The nanobody in these designs covered a patch of a peroxiredoxin family protein made up of helices, their neighbouring loops and a short piece of strand. This surface mixed small and hydrophobic side chains with charged ones, mostly acidic.

Target sequence: MEKKKKRMAIIASKGTLDMAYPPLILASTAAAMDAEVAIFFTLYGVDIVNKKKNHSLKVAPIANPAMPSPVPFPNILGVLPGMTSLATMMMNGMVKKINWPSIPELLNLCTEAGVRMIACTPTLEMTGVSKDDLVEGVEVAGAAEFLDFAFDADISLFV

Starting nanobody: QVQLQESGGGLVQTGGSLRLSCKASGRTFSKYPVAWSRQAPGKQREFVASIFPSARYIYYSGSVKGRFTVSRDNAKETVYLQMNDLKPEDSAVYYCAAKEREKRKSFPERTKYWGRGTQVTVSS

Predicted structure:
């Protein structure tokens, strides 16, 4: 008898560059390991699957005061002009050094592996993002459709 | 219709090597992730390794990482599993599978194609 597949359900709620990586890495990896996977992109997480934004996701410099720096400085300085761009540049450099795929590449891996990607309908209505702005193959659905999947999940993660 | 065929199994001594092949007929392999799994008698099927179409993204189970290598030759529509430093616990029937992406969004209706398997036996 064939073994019942493991099922992973992920909610991706944050659209910053650093927070876009965990759901995509875990989903693509789990699907490559023959698991059924669904990601529910809600709130800021929809930016991950927005074709207009997902190449240029940014790091919020205030969000992680442990960001590597040659000198310690107050976290509040992260609000200064240019600091978001600097933090994003540093993050992209670190990603490149460890040879991680880009966000668009990870989305393609998820698509190839059969990861179900669902964009939250209320979020699209709230933000005015149209279905045409989403990466091809992303479903638009509500929490009920995601929960039908998630109720039988072996692993449930909120990111 | 995709048909997958594994080959290259056999009997080998502990520490030995084997190379398994997985070939598709009836359609191209180059567009699909391919996974190797194995099943020993009385045990559930377990994941071994997988390779994505670009061949740059490759995943291994912890039990085989460092000993097994998966590769693909898109010109020959073939995926390989090189198994080195074989141990008695690696004895199993090895299967390859290609995962066809279903355009419909409903669950659980994903189509997956399996081969018939090839036996690997590692003697102690």
């Amino acid at each position: 008898m064939e073994k019942k597949k493991k099922r992973m359900a992920i909610i991706a709620s944050k659209g910053t560059l650093d927070m876009a990586y965990p759901p995509l890495i875990l989903a693509s990896t789990a699907a490559a390991m023959d698991a059924e996977v669904a990601i529910f992109f809600t709130l800021y997480g929809v930016d991950i699957v927005n074709k207009k934004k997902n190449h240029s996701l940014k790091v919020a410099p205030i969000a992680n005061p442990a960001m590597p720096s040659p000198v310690p400085f107050p976290n509040i300085l992260g609000v200064l002009p240019g600091m978001t761009s600097l933090a994003t540049m540093m993050m992209n450099g670190m990603v490149k050094k460890i040879n991680w795929p880009s966000i668009p590449e990870l989305l393609n891996l998820c698509t190839e592996a059969g990861v179900r990607m669902i964009a939250c309908t209320p979020t699209l209505e709230m933000t005015g993002v149209s279905k045409d702005d989403l990466v091809e193959g992303v479903e638009v659905a509500g929490a009920a459709e995601f929960l039908d999947f998630a109720f039988d999940a072996d692993i449930s993660l909120f990111v | 219709q995709v048909q997958l065929q594994e080959s290259g199994g056999g009997l080998v001594q502990t520490g030995g090597s084997l190379r398994l092949s997985c070939k598709a007929s009836g359609r191209t392999f180059s567009k699909y992730p391919v996974a190797w799994s194995r099943q020993a008698p009385g045990k559930q099927r377990e994941f071994v390794a997988s390779i994505f179409p670009s061949a740059r993204y490759i995943y291994y189970s912890g039990s085989v990482k460092g000993r097994f290598t998966v590769s693909r030759d898109n010109a020959k529509e073939t995926v390989y599993l090189q198994m080195n430093d074989l141990k008695p616990e690696d004895s199993a029937v090895y299967y390859c599978a290609a995962k066809e992406r279903e355009k419909r969004k409903s669950f659980p209706e994903r189509t997956k194609y399996w081969g018939r398997g090839t036996q690997v036996t590692v003697s102690s």

Predicted interface quality lay behind every statement about binding, and the structures too were computed rather than measured. Residues are numbered sequentially along each chain, without an antibody numbering scheme. Edits were always made in the binder, starting from the best design so far. The starting nanobody had no reliably modelled position on the target.

## Design 1: CDR2 and CDR3

Ser50→Asn/Phe52→Gly/Arg110→Phe gave a poorer predicted binder than the start. The edits enlarged a small polar residue, removed a ring from CDR2 and swapped a charge for a ring in CDR3. Neither version docked convincingly, so contacts could not explain the difference.

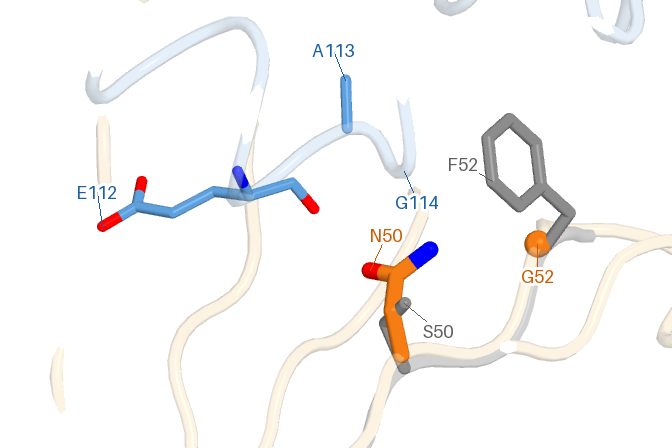
Phe52→Gly and Ser50→Asn near target Glu112, Ala113 and Gly114, with the old binder laid onto the new pose, old side chains gray, new ones orange and target residues blue. In every panel, a dashed line is a polar contact in that particular model; the text follows the consensus of the predictions, so the two can differ.

## Design 2: two arginines

With Ser50→Arg/Lys99→Arg, computed binding went down. CDR2 gained a long, positive side chain, while CDR3 kept its charge in a bulkier form. The pose remained uncertain, and neither edit could be singled out.

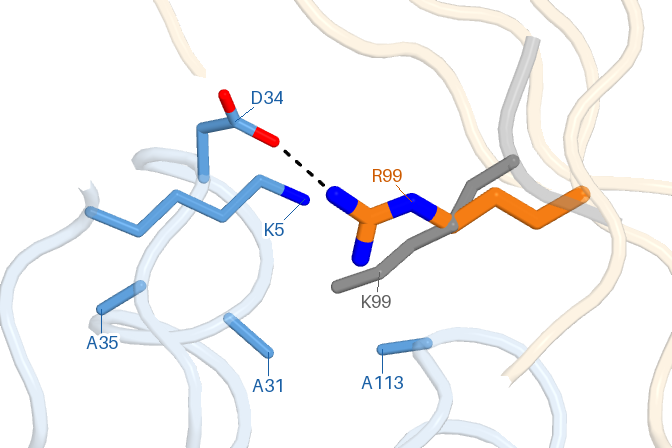
Lys99→Arg with target Lys5, Ala31, Asp34 and Ala113.

## Design 3: a ring and two charges

Tyr57→Ser/Lys105→Leu/Arg110→Gln was predicted to destabilize the complex. It removed an aromatic ring from CDR2 and two positive charges from CDR3, with no trustworthy pose to show which mattered.

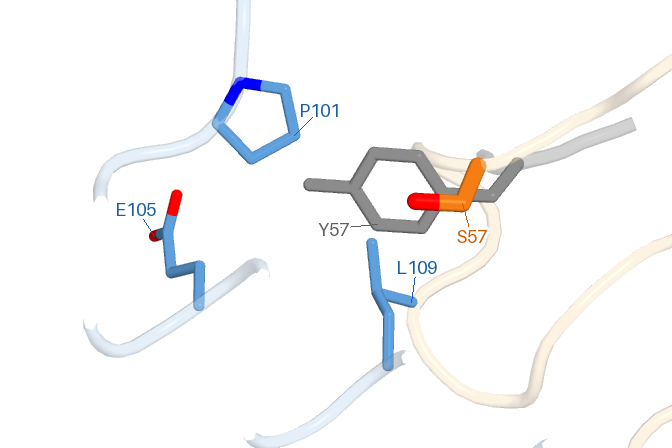
Tyr57→Ser with target Pro101, Glu105 and Leu109.

## Design 4: position 59

Tyr59→Ser made the nanobody less likely to bind, by the model. Serine kept a hydroxyl but lacked the ring, so this CDR2 position may have needed bulk. That was only an inference, since the binder still had no settled placement.

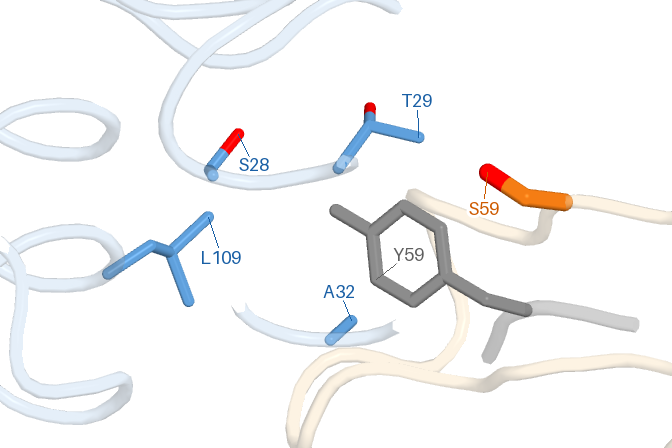
Tyr59→Ser with target Ser28, Thr29, Ala32 and Leu109.

## Design 5: position 57

Predicted affinity decreased with Tyr57→Ser alone. There were again no dependable contacts, but isolating this edit from design 3 suggested that the ring was useful. The starting nanobody remained the best design so far.

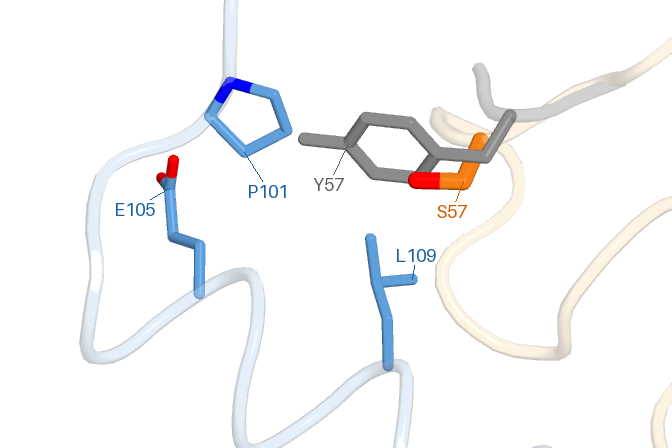
Tyr57→Ser with target Pro101, Glu105 and Leu109.

## Design 6: three aromatic positions

Phe52→Gln/Tyr57→Phe/Phe107→Asn produced a poorer predicted binder. Two hydrophobic rings became polar amides, and a third ring lost its hydroxyl. Without a credible pose, their effects could not be separated.

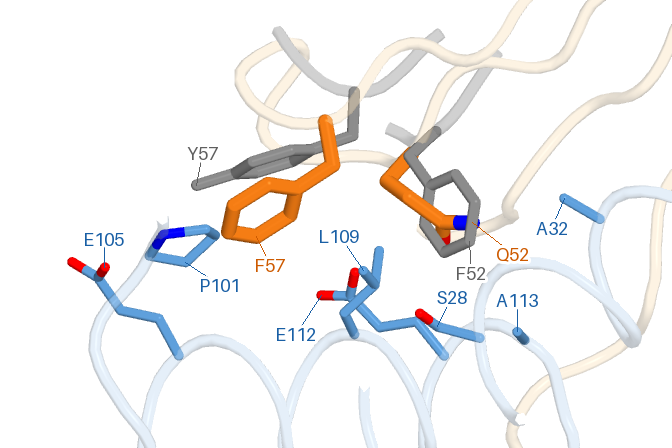
Phe52→Gln and Tyr57→Phe with target Ala32, Pro101, Leu109 and Glu112.

## Design 7: positions 57, 107 and 108

Tyr57→Phe/Phe107→Glu/Pro108→His was predicted to stabilize the complex, and all three edits were carried forward. A defined pose emerged, with the binder's Phe57 resting against target Pro101 and Leu109, nonpolar partners well suited to a plain ring.

Binder Glu107 and His108 made no consistent contact with the target, though they may have changed the shape of CDR3. Phe57 had also appeared in design 6, so it could not simply be given the credit.

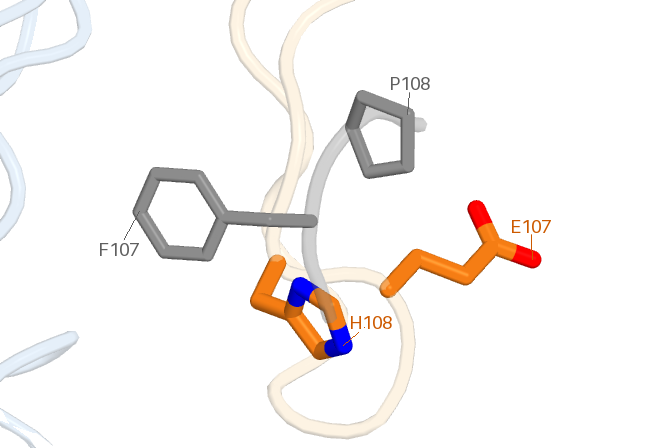
Phe107→Glu and Pro108→His, with the old binder laid onto the new pose and no target residue close enough to draw.

## Design 8: three basic residues

After Arg56→Gln/Lys103→Arg/Arg110→Lys, computed binding went down sharply. The defined pose was lost. In CDR2, Arg56 had formed a salt bridge with target Glu105 and hydrogen bonds with target Asn99, including its backbone. Binder Arg110 had bonded to the backbone of target Thr111 and Glu112, whereas binder Lys103 had no stable partner.

Glutamine cannot form a salt bridge, and lysine offers fewer hydrogen-bond donors than arginine, so either loss could have contributed.

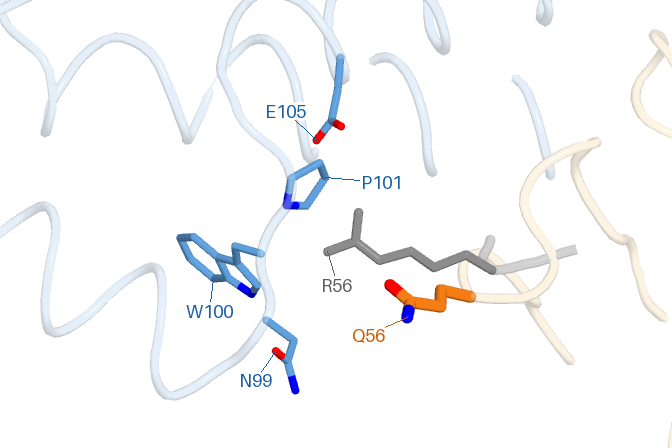
Arg56→Gln with target Asn99, Trp100, Pro101 and Glu105.

## Design 9: positions 52, 101 and 110

Phe52→Met/Arg101→Ile/Arg110→Glu increased predicted affinity and became the best design so far. Flexible Met52 kept the old ring's packing against target Ala32, Leu109 and Ala113, though not Glu112. Binder Ile101 lay against target Gly114, where arginine had only grazed Thr111.

Binder Glu110 traded arginine's backbone hydrogen bonds for a salt bridge to target Lys5. Elsewhere, binder His108 gained a hydrogen bond to the backbone of target Gly114. Any of these changes might have helped.

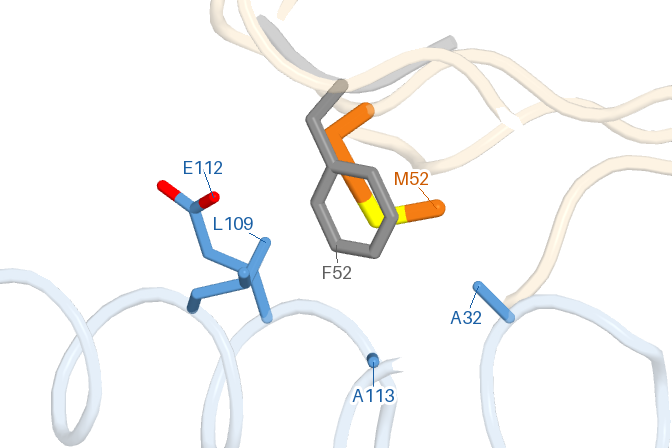
Phe52→Met with target Ala32, Leu109, Glu112 and Ala113.

## Design 10: position 53

Pro53→Ser made the nanobody more likely to bind, by the model, and was kept. Proline had merely leaned on target Glu112, while serine hydrogen-bonded to it through both backbone and side chain. Proline has neither a backbone NH nor a hydroxyl, so supplying donors to this carboxylate probably explained the gain.

Binder Pro33 and Ile101 also settled against that glutamate. The salt bridge from binder Glu110 to target Lys5 disappeared, suggesting that it was dispensable.

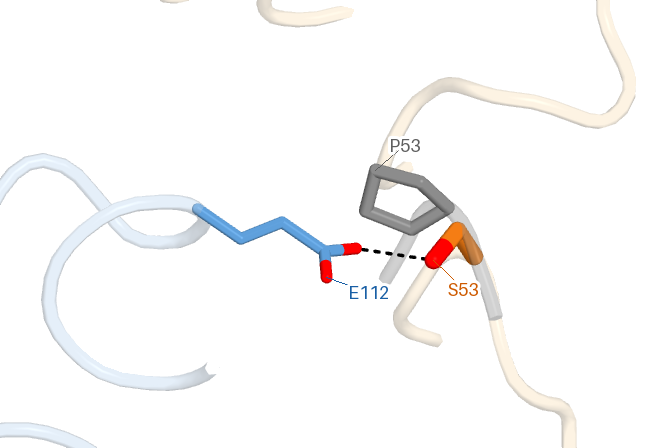
Pro53→Ser with target Glu112.

## Design 11: two CDR3 glutamates

Glu102→Thr/Glu110→Tyr yielded a better predicted binder, and both edits were retained. Binder Glu110 had been only brushing target Lys5 and Gly114. Tyrosine packed on Gly114 and hydrogen-bonded to the backbone of target Thr111, a sensible fit because glycine leaves room for a ring.

Position 102 had no lasting contact before or after, although shedding negative charge may have helped near an acidic surface. Binder Ser106 also gained a backbone-to-backbone hydrogen bond with target Glu139, while binder Glu107 came against that same residue despite their like charges.

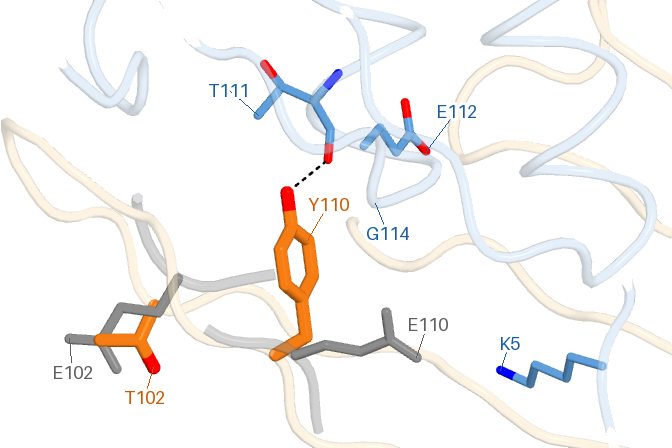
Glu110→Tyr and Glu102→Thr with target Lys5, Thr111, Glu112 and Gly114.

## Design 12: three larger side chains

Computed binding went down with Ser50→Thr/Ser106→Leu/Tyr110→Trp. Binder Thr50 and Trp110 preserved the hydrogen bonds to the backbone of target Ala32 and Thr111, respectively, and added packing. Binder Leu106 reached target Lys131 but lost the backbone bond to Glu139.

Binder Arg104 also lost its backbone bond to target Gly137, and binder Phe47 and Met52 left target Ala32. The extra bulk may have displaced more useful contacts than it made.

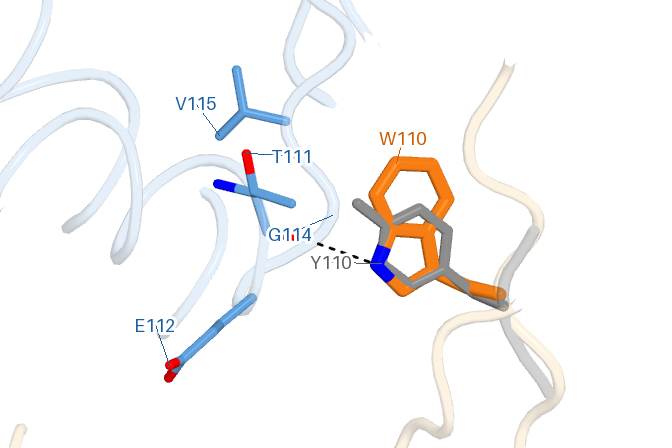
Tyr110→Trp with target Thr111, Glu112, Gly114 and Val115.

## Design 13: two leucines

Ser53→Leu/Phe57→Leu was predicted to destabilize the complex severely. No reliable pose remained. Leucine at 53 had no hydroxyl to offer target Glu112, and at 57 it replaced the flat ring that had covered target Pro101 and Leu109. Both were plausible costs, consistent with designs 5 and 10.

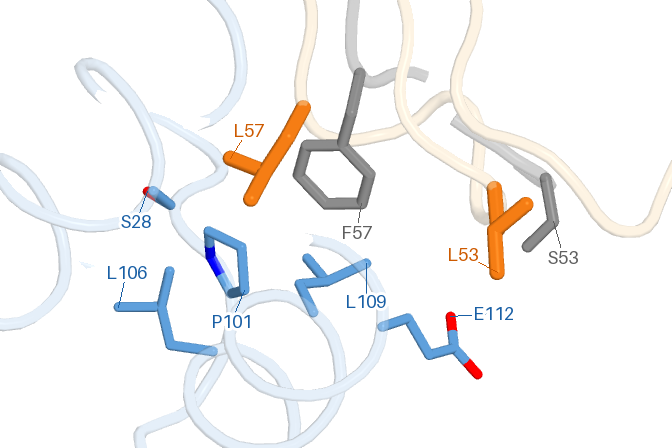
Phe57→Leu and Ser53→Leu with target Pro101, Leu109 and Glu112.

## Design 14: position 112

Lys112→Gln left predicted affinity essentially unchanged and was not adopted. This CDR3 lysine had formed a salt bridge with target Asp34 while sitting near the like charge of target Lys5. Glutamine, only skimming Lys5, removed both attraction and repulsion, which may have cancelled out. The salt bridge between binder Lys105 and target Asp132 also vanished without evident cost.

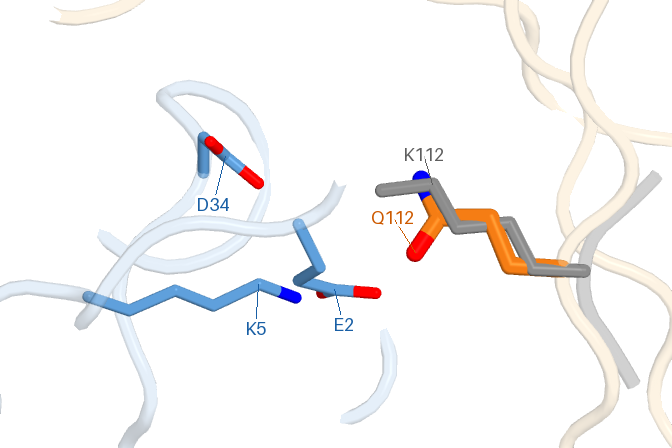
Lys112→Gln with target Glu2, Lys5 and Asp34.

## Design 15: positions 50, 57 and 106

Ser50→Ala/Phe57→Tyr/Ser106→Val made a much poorer predicted binder. Binder Tyr57 kept the ring's packing and added a hydrogen bond to target Glu105. However, binder Ala50 lost the bond to the backbone of target Ala32, and binder Val106 lost the one to target Glu139.

Binder Lys105 also let go of target Asp132 and Gly137. The combined losses apparently outweighed the new contacts.

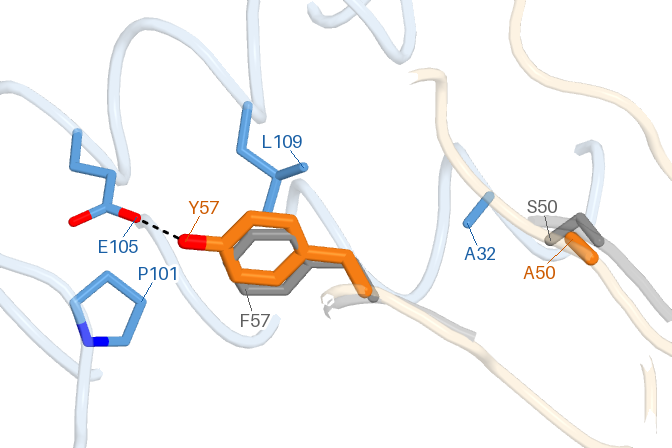
Phe57→Tyr and Ser50→Ala with target Ala32, Pro101, Glu105 and Leu109.

## Design 16: CDR1 and CDR3

With Tyr32→Arg/Pro33→Val/Lys105→Gln, the nanobody was less likely to bind, by the model. The two CDR1 positions met target Glu112 much as before. Binder Gln105 only grazed target Glu136, giving up lysine's salt bridge to Asp132 and backbone bond to Gly137. Since design 14 had tolerated losing that salt bridge, the backbone bond was the likelier cost, though the CDR1 edits could not be excluded.

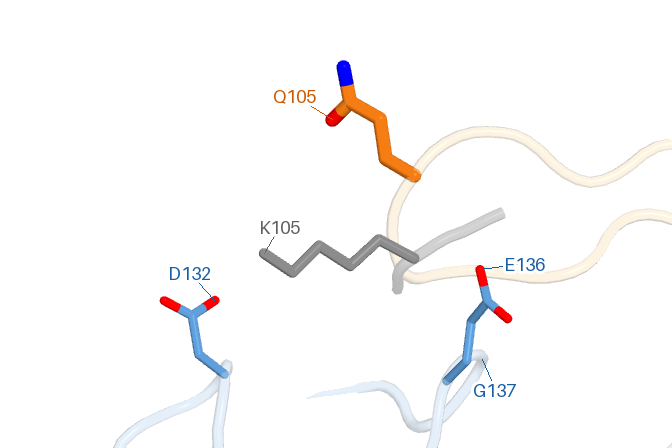
Lys105→Gln with target Asp132, Glu136 and Gly137.

## Design 17: positions 99 and 106

Predicted affinity decreased with Lys99→His/Ser106→Ala. The shorter histidine no longer reached the backbone of target Ala113, to which lysine had hydrogen-bonded. Binder Ala106 lost the backbone bond to target Glu139 and only brushed Gly137 and Val138. Alanine has the same backbone groups as serine, so this loss probably reflected a shift of the loop.

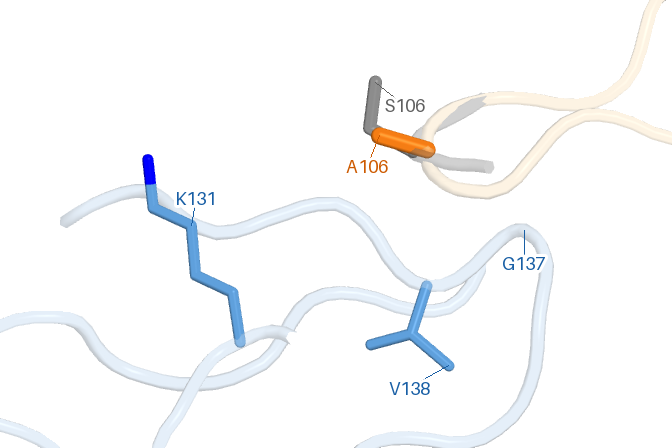
Ser106→Ala with target Lys131, Gly137 and Val138.

## Design 18: two hydroxyls

Ser106→Gly/Tyr110→Phe was predicted to destabilize the complex. Binder Phe110 still packed on target Gly114 but had no hydroxyl for the backbone of Thr111. Binder Gly106 lost the bond to target Glu139, and binder Arg104 and Lys105 lost theirs to target Gly137. Glycine's flexibility may have loosened this whole stretch.

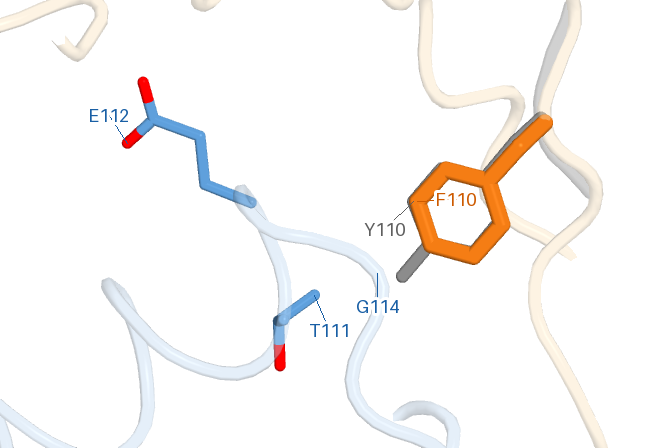
Tyr110→Phe with target Thr111, Glu112 and Gly114.

## What the predictions favor

Design 11 was the best overall, a far better predicted binder than the start, with a confidently modelled interface. It carried Phe52→Met/Pro53→Ser/Tyr57→Phe/Arg101→Ile/Glu102→Thr/Phe107→Glu/Pro108→His/Arg110→Tyr.

Final nanobody: QVQLQESGGGLVQTGGSLRLSCKASGRTFSKYPVAWSRQAPGKQREFVASIMSSARFIYYSGSVKGRFTVSRDNAKETVYLQMNDLKPEDSAVYYCAAKEITKRKSEHEYTKYWGRGTQVTVSS

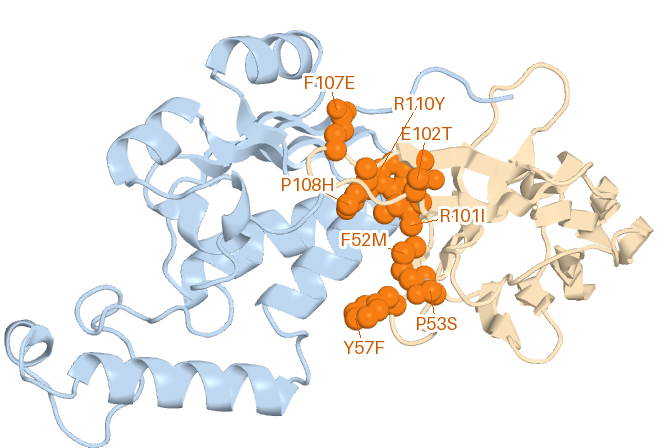
The whole final complex, with the target pale blue, the binder pale orange and side chains that differ from the start as orange spheres.

In CDR2, the predictions favored hydrophobic cover for target Thr29, Ala32, Pro101 and Leu109, supplied by Met52, Phe57 and Tyr59. Around these, they favored a small hydroxyl at 50 for the backbone of target Ala32, serine at 53 for target Glu112, and arginine at 56 for target Asn99 and Glu105. The support for Ser53 was the most direct, because it came from a single edit.

In CDR3, the favored contacts were largely with the target's backbone: binder Lys99 to Ala113, Tyr110 to Thr111, His108 to Glu136, and the main chain of binder residues 104 to 106 to Gly137 and Glu139. Every replacement of Ser106 lost its bond in a poorer predicted binder, although always alongside other edits.

The predictions argued against shrinking the rings at 57 and 59, putting proline or leucine at 53, and giving up backbone hydrogen bonds for extra bulk. Salt bridges to target Lys5, Asp34 and Asp132 appeared to matter less than nonpolar packing and well-placed hydrogen bonds.